The target is a DUF4440 domain-containing protein from the bacterium Gemmatimonas, "DUF" meaning a domain of unknown function; the sequence here may be one domain of a larger protein. The binder is an 83-residue minibinder.

Target sequence: MPFRLTRPSCLIALALCFGGLAPRVRAQATPASPSDSAAAAATVERFHQALSAHDSVTAVSLLAYDALILESGVIESRADYVGHHLAADMKAGQGAKRTKTVLRVTVIGEVAYVVTKTATPATNADGSNGSDMAELMLLSKSGTGWTIRAVHWSSRRRRA

Starting binder: MSLKERLAKAAIEHVKENFPDKKDKKIEAKVIHVDEKDNTYVVKVEVEGDPNYYFLFVKDNGDVEGILKLEEEVAKEFEKELQ

Structure prediction before any mutation:
Amino acid sequence: MPFRLTRPSCLIALALCFGGLAPRVRAQATPASPSDSAAAAATVERFHQALSAHDSVTAVSLLAYDALILESGVIESRADYVGHHLAADMKAGQGAKRTKTVLRVTVIGEVAYVVTKTATPATNADGSNGSDMAELMLLSKSGTGWTIRAVHWSSRRRRA
Amino acid sequence: MSLKERLAKAAIEHVKENFPDKKDKKIEAKVIHVDEKDNTYVVKVEVEGDPNYYFLFVKDNGDVEGILKLEEEVAKEFEKELQ
């Protein structure tokens, strides 16, 4: 039997005692505050407005450097989104009257998620060929504000 | 009618179109903030029987680009941040 045994696991229990004495490594779920929820909602709206205004500097500034953009089974890094997708998102808003509606804001500690729906009007006379897009944004608290860490977009065509 | 009054009416009509279950409810709207840099008007909308508040982001031509649907306490904080 090795002499050096695995003390780590047993001593990890003792280290937890030491860890209990260390200042602050306590992740405590803070009750959701209305001001945090309002700030998270404002951040998502600011990102939407930046896209509509063709303000790429502001849009990118709201994305974490390690943000992920997910859509239709594709996962893009922030760099991929900025390089290949962002310009298309900005152009898609030109001339089209689409409203993005934030329907839910939930804050859990230093993380928020925000649910948004976009409805695109039908193009066929029978009411078909409109679409709905669902957006989920995950945000983390950063200083006094919020940063977008993940975006998921999915869409479906509306039936007549 | 003034621009603000026209945009408040546009906001009401937009809510009726996008929330059809609210079409027959009493709806009140008021411009509470103007971002002159972007010509964006924030219109606070209240719907009879709905505990949520709606903040519509309206351009000076009446186009509604965004809506925040917020519970009362969150809406109060959001409105404070606009001041």
């Amino acid at each position: 039997m090795p002499f050096r045994l695995t003390r780590p696991s047993c001593l990890i229990a003792l280290a937890l005692c030491f860890g209990g004495l260390a200042p602050r490594v306590r992740a405590q779920a803070t009750p959701a505050s209305p001001s945090d929820s309002a700030a998270a909602a404002a951040t998502v709206e600011r990102f939407h407005q930046a896209l509509s205004a063709h303000d790429s500097v502001t849009a990118v500034s709201l994305l974490a450097y390690d943000a992920l953009i997910l859509e239709s089974g594709v996962i893009e890094s922030r760099a991929d989104y900025v390089g290949h997708h962002l310009a298309a998102d900005m152009k898609a808003g030109q001339g089209a009257k689409r409203t993005k509606t934030v329907l839910r804001v939930t804050v859990i500690g230093e993380v928020a998620y925000v649910v948004t729906k976009t409805a695109t009007p039908a193009t066929n006379a029978d009411g078909s060929n409109g679409s709905d897009m669902a957006e989920l944004m995950l945000l983390s608290k950063s200083g006094t504000g919020w940063t977008i860490r993940a975006v998921h977009w999915s869409s479906r065509r509306r039936r007549a | 009618m003034s621009l603000k009054e026209r945009l408040a009416k546009a906001a009401i009509e937009h809510v009726k179109e996008n929330f059809p279950d609210k079409k027959d409810k009493k709806i009140e709207a008021k411009v509470i903030h103007v971002d002159e840099k972007d010509n964006t008007y924030v219109v606070k909308v209240e719907v009879e029987g709905d505990p949520n508040y709606y903040f519509l982001f309206v351009k000076d031509n009446g186009d509604v680009e965004g809506i925040l649907k917020l519970e009362e306490e969150v809406a109060k904080e959001f409105e404070k941040e606009l001041q």

The site on the target has two parts. One is a helical face with small residues such as P34, S35, S37, A38, A39, A41 and A42, plus the larger E45, Q49 and S52. The other is a strand running from T99 to V105, with K97 and R98 in the loop before it. The starting binder laid its strand 4 (around E65 to L70) along that target strand and its helix 2 (around E73 to E81) over the small helical residues. Poses and binding effects alike are computed, plausible perhaps, but not measured.

Step 1 made three mutations to the starting design: D63→P, L70→G and V74→Q. D63, in a loop, formed a salt bridge with the target's K97. L70 on strand 4 lightly touched A41 and V105, and V74 on helix 2 sat against P34, S37 and A38. The set was predicted to weaken binding severely, and the starting design stayed the running best. The model found no reliable placement for the variant, so there are no new contacts to read. One plausible factor is that proline has no charge to offer K97.

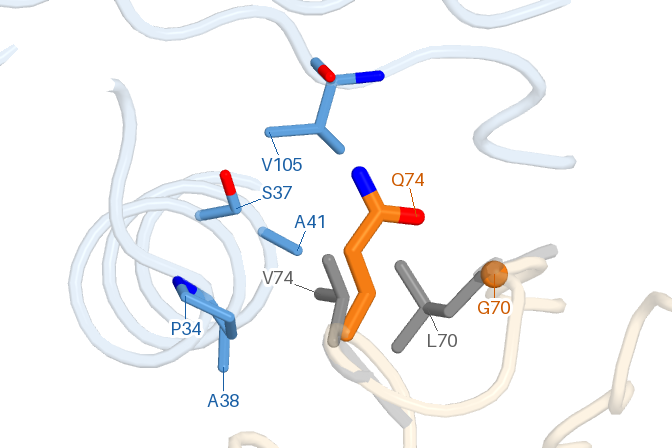
V74→Q and L70→G laid onto the earlier design's pose, near P34, S37, A38, A41 and V105 (old side chains gray, new ones orange, target residues blue). In every panel, a dashed line is a polar contact in that particular model; a bond that most other predictions lack is treated as absent in the text.

Step 2 tried H14→K plus V74→E. H14 on helix 1 rested on the target's T99, while V74 held the same helix 2 contacts with P34, S37 and A38. This pair, too, was expected to reduce affinity by a wide margin, so it was dropped. Again the docked position was too uncertain to interpret. The likelier culprit is E74, which puts a negative charge where a nonpolar side chain had been, though the pair was never split.

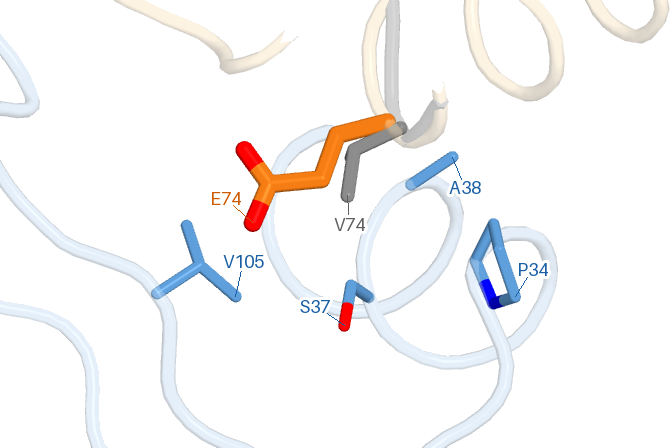
V74→E laid onto the earlier design's pose, with the target's P34, S37, A38 and V105.

Step 3 combined K69→R, F78→Y and E81→M. K69 on strand 4 paired backbone to backbone with V102 and lay against L103. On helix 2, F78 skimmed A38 and A42, and E81 skimmed S35 and A39. Together the mutations were predicted to strengthen binding clearly, and all three were carried forward into a new running best. R69 kept the strand pairing and its side chain added a hydrogen bond to the backbone of L103. Y78 settled against A42, and M81 against A38 and A39. Swapping a charged side chain for a nonpolar one beside alanines probably suited position 81, but the gain belongs to the set.

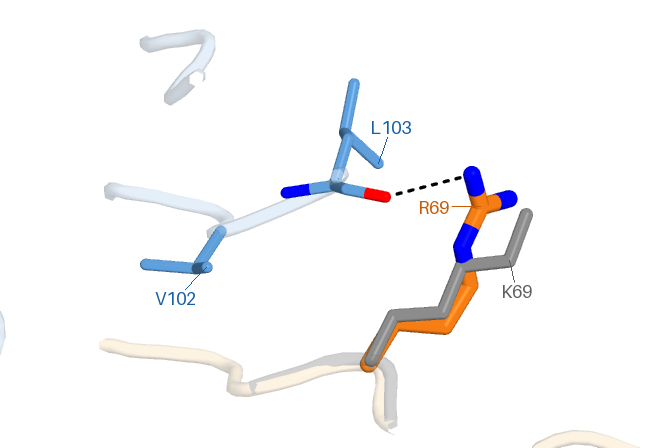
K69→R beside the target's V102 and L103.

Step 4 changed L68→Y and E73→M. L68, on strand 4, nestled among A41, E45 and V102; E73, at the start of helix 2, leaned on P34. The double mutant was predicted to be very harmful, and the running best stood. No trustworthy pose came back. Tyrosine is bulkier than leucine and carries a polar hydroxyl, so it may not have fitted the space L68 filled.

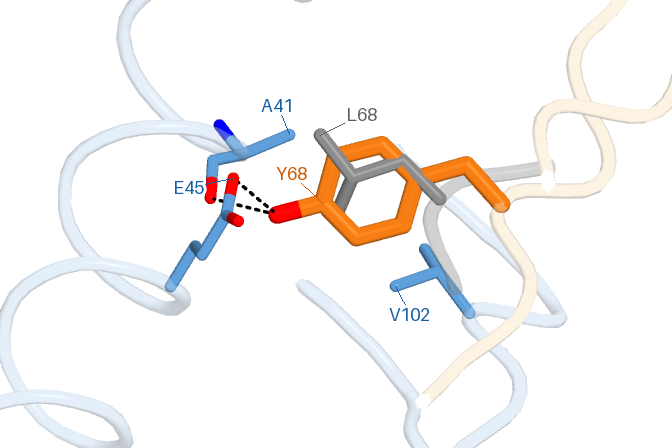
L68→Y with the target's A41, E45 and V102.

Step 5 brought R6→K, T40→L and G66→V. Neither R6 on helix 1 nor T40 on strand 2 had a steady contact with the target, and G66 on strand 4 only brushed E45, T99 and K100. The outcome was a large predicted loss of affinity, and none of the three was kept. Yet L40 now lay against Q49, and V66 still brushed E45 and K100, with H48 replacing T99. These contacts don't explain so large a drop.

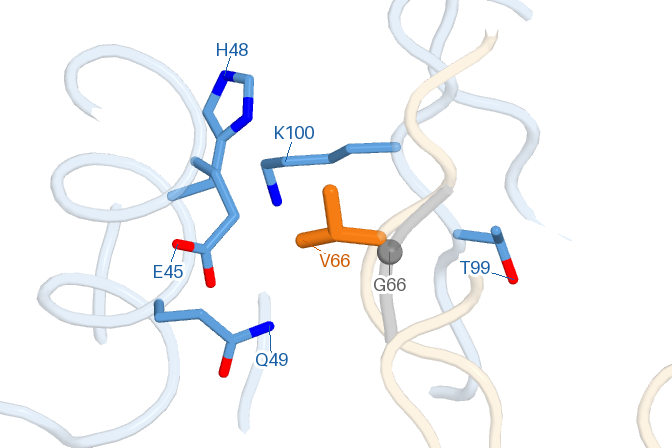
G66→V near the target's E45, H48, Q49, T99 and K100.

Step 6 paired L68→I with R69→Y. L68 was packed against A41, E45 and V102, and R69 held V102 through its backbone and L103 through its side chain. The change was predicted to be harmless, neither better nor worse, so the running best was left alone. I68 kept E45 and V102 but let go of A41; Y69 kept the backbone pairing with V102 and lost L103. Isoleucine is nonpolar and about leucine's size, which may be why the swap was tolerated.

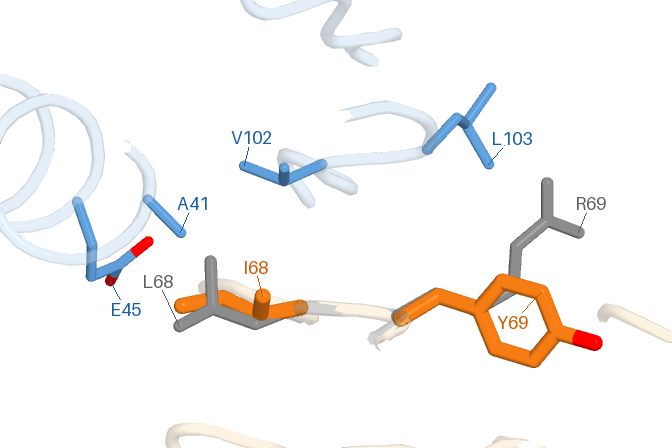
L68→I and R69→Y with the target's A41, E45, V102 and L103.

Step 7 introduced F57→W and L70→F. F57 on strand 3 covered E45, and L70 made slight contact with A41 and V105. Binding was predicted to weaken drastically, and both mutations were discarded. The model lost its confidence in the pose, so the new side chains' contacts are unknown. Both replacements are larger than the originals, and crowding is a reasonable guess.

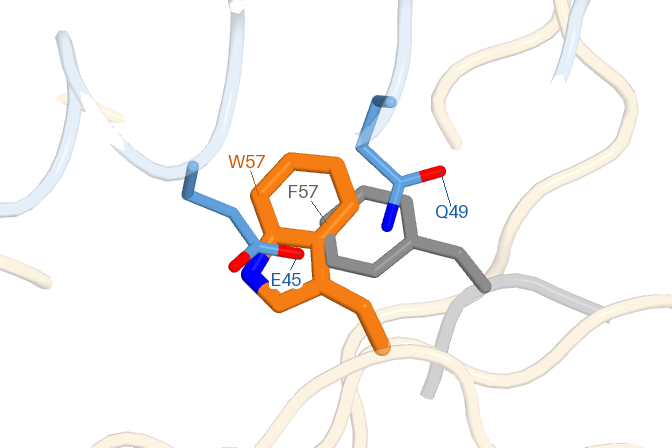
F57→W near the target's E45 and Q49.

Step 8 made three conservative swaps: F57→L, E65→D and I67→V. F57 covered E45. E65 bonded to S52 and paired with K100 through its backbone, while I67 packed on T99 and T101 and paired with K100 and V102. The trio was predicted to be harmful, though not drastically so, and was not adopted. L57 stayed on E45 and the backbone pairing survived, but D65 lost S52, V67 lost T99, and Y78 came away from A42. Aspartate and valine are shorter than what they replaced, which fits the lost reach.

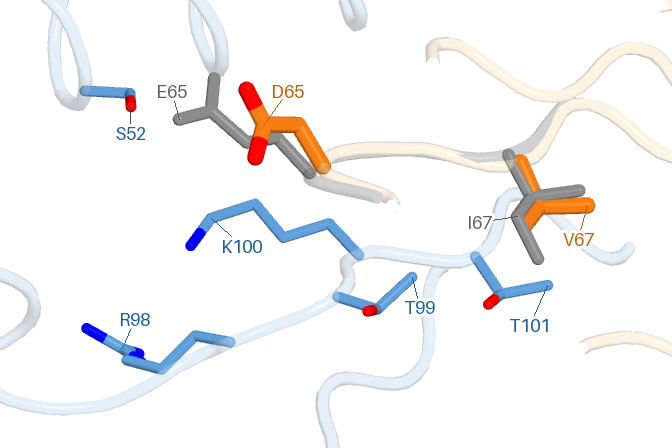
I67→V and E65→D with the target's S52, R98, T99, K100 and T101.

Step 9 tested H14→M, G66→S and Y78→F. In the running best, H14 both bonded to and packed on T99, G66 grazed E45, T99 and K100, and Y78 sat on A42. Affinity was expected to stay about level, and the running best did not change. M14 barely reached T99, but S66 bonded to E45 and lay on K100, F78 held A42, and the binder's N18 and F19 both picked up T101. Losses and gains may simply have balanced.

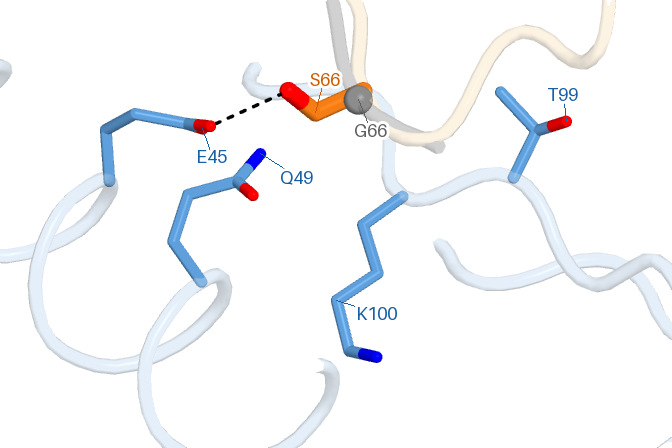
G66→S with the target's E45, Q49, T99 and K100.

Step 10 put together V64→I, L70→F and E73→Y. V64, in the loop before strand 4, gave a backbone hydrogen bond to T99; L70 lightly met A41 and V105; E73 leaned on P34. The combination was predicted to be badly harmful, and the running best was retained. There was no dependable pose. F70 had also been present in step 7's failure, so its extra bulk is a suspect, but neither step tested it alone.

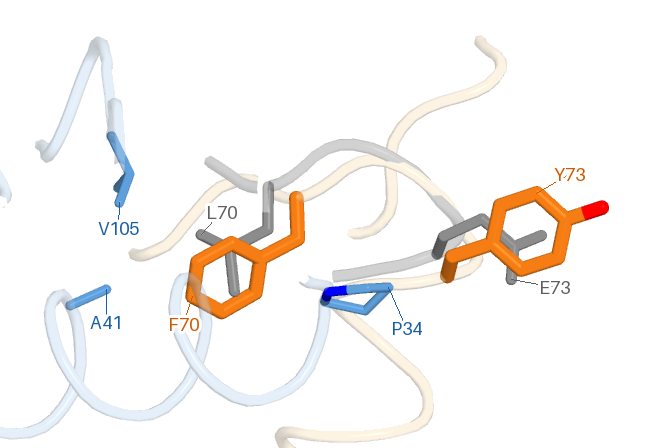
L70→F and E73→Y with the target's P34, A41 and V105.

Step 11 went for L68→F, R69→I and E73→I. L68 filled the space by A41, E45 and V102, R69 gripped V102 and L103, and E73 touched P34. This was expected to reduce affinity greatly, and nothing was carried forward. The docking was again unresolved. An aromatic ring at 68 had already appeared in a failing set as tyrosine, so size may be the trouble there.

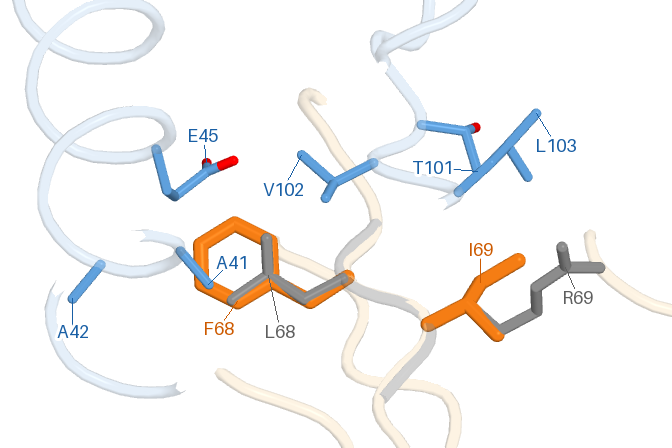
L68→F and R69→I laid onto the earlier design's pose, with the target's A41, A42, E45, T101, V102 and L103.

Step 12 changed F19→L, V64→L and R69→K. F19, in a loop, just met T101 and L103; V64 bonded to T99 through its backbone; R69 held V102 and L103. A heavy loss of binding was predicted, and the mutations were rejected. L19 had no steady contact, L64 packed on T99 without the backbone bond, and K69 hardly met V102. H14 also left T99, and E65 lost both S52 and its pairing with K100. The starting design had K69 too, so lysine there is unlikely to be the whole story; the broken strand pairing is a better candidate.

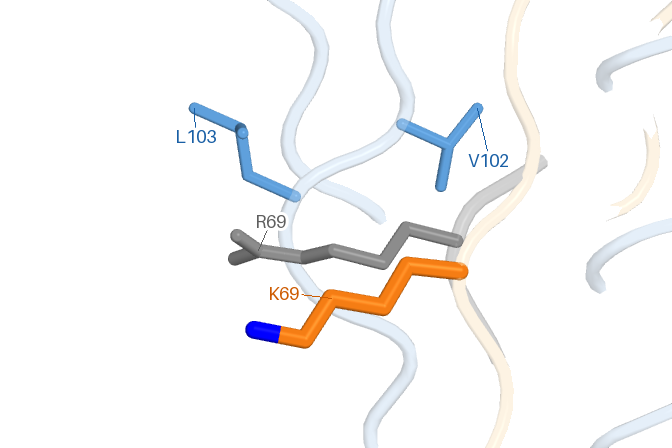
R69→K beside the target's V102 and L103.

Step 13 combined F57→D, I67→H and V74→M. F57 covered E45, I67 packed on T99 and T101 while pairing with K100 and V102, and V74 rested on P34, S37 and A38. The set was predicted to be strongly harmful, leaving the running best in place. No pose could be trusted. D57 would bring a negative charge towards the target's negative E45, a likely source of repulsion.

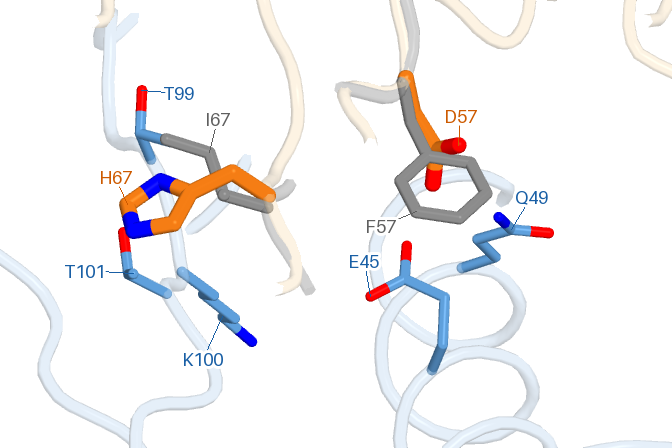
I67→H and F57→D laid onto the earlier design's pose, with the target's E45, Q49, T99, K100 and T101.

Step 14 tried G66→E with R69→F. G66 lightly touched E45, T99 and K100, and R69 joined V102 and L103. Binding was predicted to weaken very markedly, so both were abandoned. The variant had no settled position on the target. Glutamate is far larger than glycine, and there may be little room for it at 66.

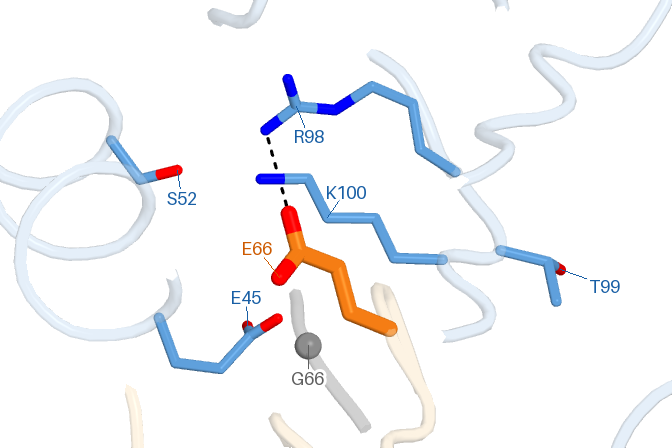
G66→E near the target's E45, S52, R98, T99 and K100.

Step 15 made D63→E, E65→Q and L68→A. D63 formed the salt bridge with K97, E65 bonded to S52 and paired with K100, and L68 packed on A41, E45 and V102. A severe drop in affinity was expected, and the running best held. E63 lost K97 despite having the same charge, Q65 made only faint contact with Q49, R98 and K100, and A68 hardly met V102. V64 lost its backbone bond to T99 as well. Alanine is probably too small to replace leucine's packing.

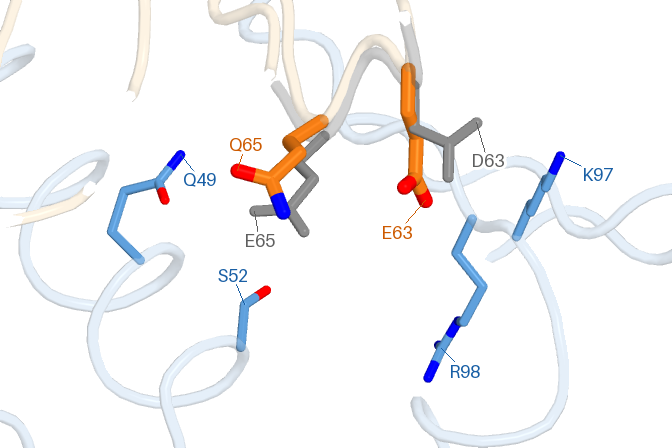
E65→Q and D63→E with the target's Q49, S52, K97 and R98.

Step 16 joined F57→G and L68→V. F57 covered E45, and L68 packed on A41, E45 and V102. The pair was predicted to be extremely harmful and went no further. The model could not place it with confidence. Glycine has no side chain to cover E45, which may account for part of the loss.

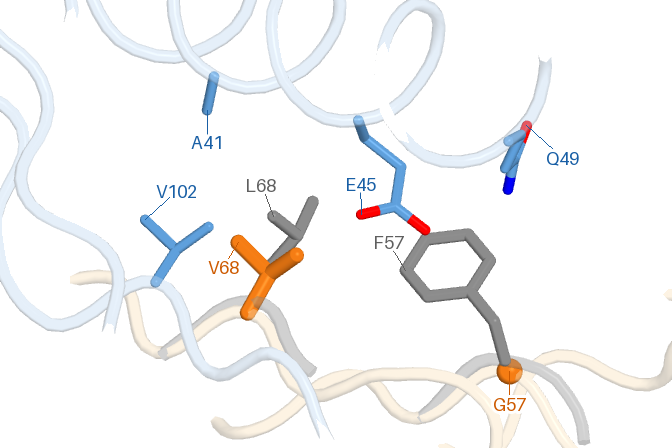
L68→V and F57→G with the target's A41, E45, Q49 and V102.

Step 17 took H14→K and D35→N. H14 bonded to and packed on T99; D35, on strand 1, had no steady contact with the target. The pair was predicted to be clearly helpful, and both mutations were carried forward as the new running best. K14 hardly touched T99 and N35 still met nothing, while F19 now packed on T101. These contacts only partly account for the gain. K14 had been in step 2's failing pair, which adds to the suspicion about E74.

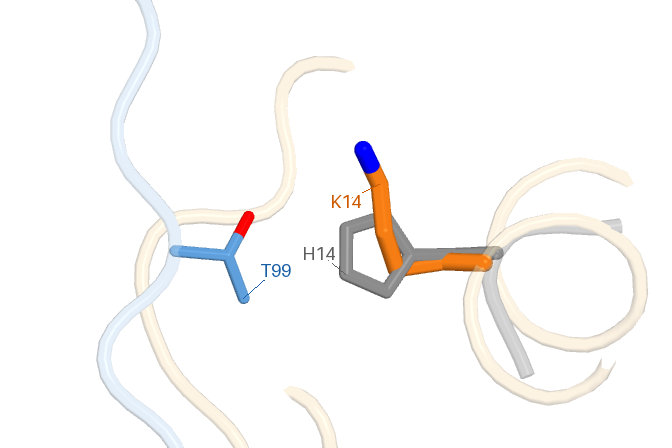
H14→K beside the target's T99, with the old binder laid onto the new pose.

Step 18 tested N52→D, F57→L and E65→S. N52, in a loop, had no steady contact, F57 covered E45, and E65 now held only its backbone pairing with K100. The trio was predicted to weaken binding plainly, though not drastically, and was not kept. D52 still met nothing, L57 packed on E45 and Q49, and S65 kept the backbone pairing. L68 gained A41, but R69 lost its bond to the L103 backbone. Leucine lacks phenylalanine's aromatic ring, which may matter at 57, although contact with E45 survived.

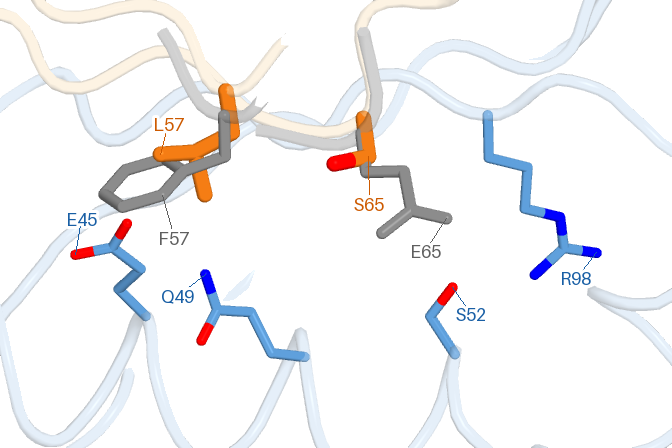
E65→S and F57→L with the target's E45, Q49, S52 and R98.

The overall best was therefore the design from step 17, which carries H14→K, D35→N, K69→R, F78→Y and E81→M and is predicted to bind far better than the starting one.

Final binder: MSLKERLAKAAIEKVKENFPDKKDKKIEAKVIHVNEKDNTYVVKVEVEGDPNYYFLFVKDNGDVEGILRLEEEVAKEYEKMLQ

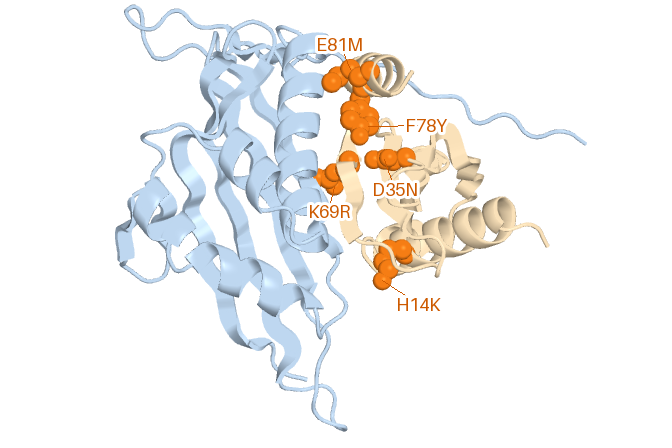
The whole final complex, target pale blue and binder pale orange, with the side chains that differ from the start as orange spheres.

The predictions favor a binder that pairs a strand with the target's T99 to V102 and covers its small helical residues with a mostly nonpolar helix face. On the strand, I67 and L68 are worth keeping. Isoleucine at 68 looked harmless, but alanine, valine and the larger aromatics there all came in failing sets. Arginine suits 69, where tyrosine was also tolerated in one pairing. Position 66 should stay small: serine passed, while valine and glutamate arrived with large losses. Keep V64 and D63 too, since changes there came with heavy losses, and even glutamate at 63 lost K97.

On the helix, V74 appears to want to remain valine, as glutamine, glutamate and even methionine were all in failing sets. An aromatic at 78 sits well on A42, and M81 beside A38 and A39 is promising but was never tested alone. E73 is best left as it is. Phenylalanine at 57 looks preferable for covering E45, since every replacement came with a loss, milder with leucine. Avoid extra bulk at 70 and added negative charge near E45. Most of these mutations were tried in groups, so each lesson is a strong hint rather than an isolated result.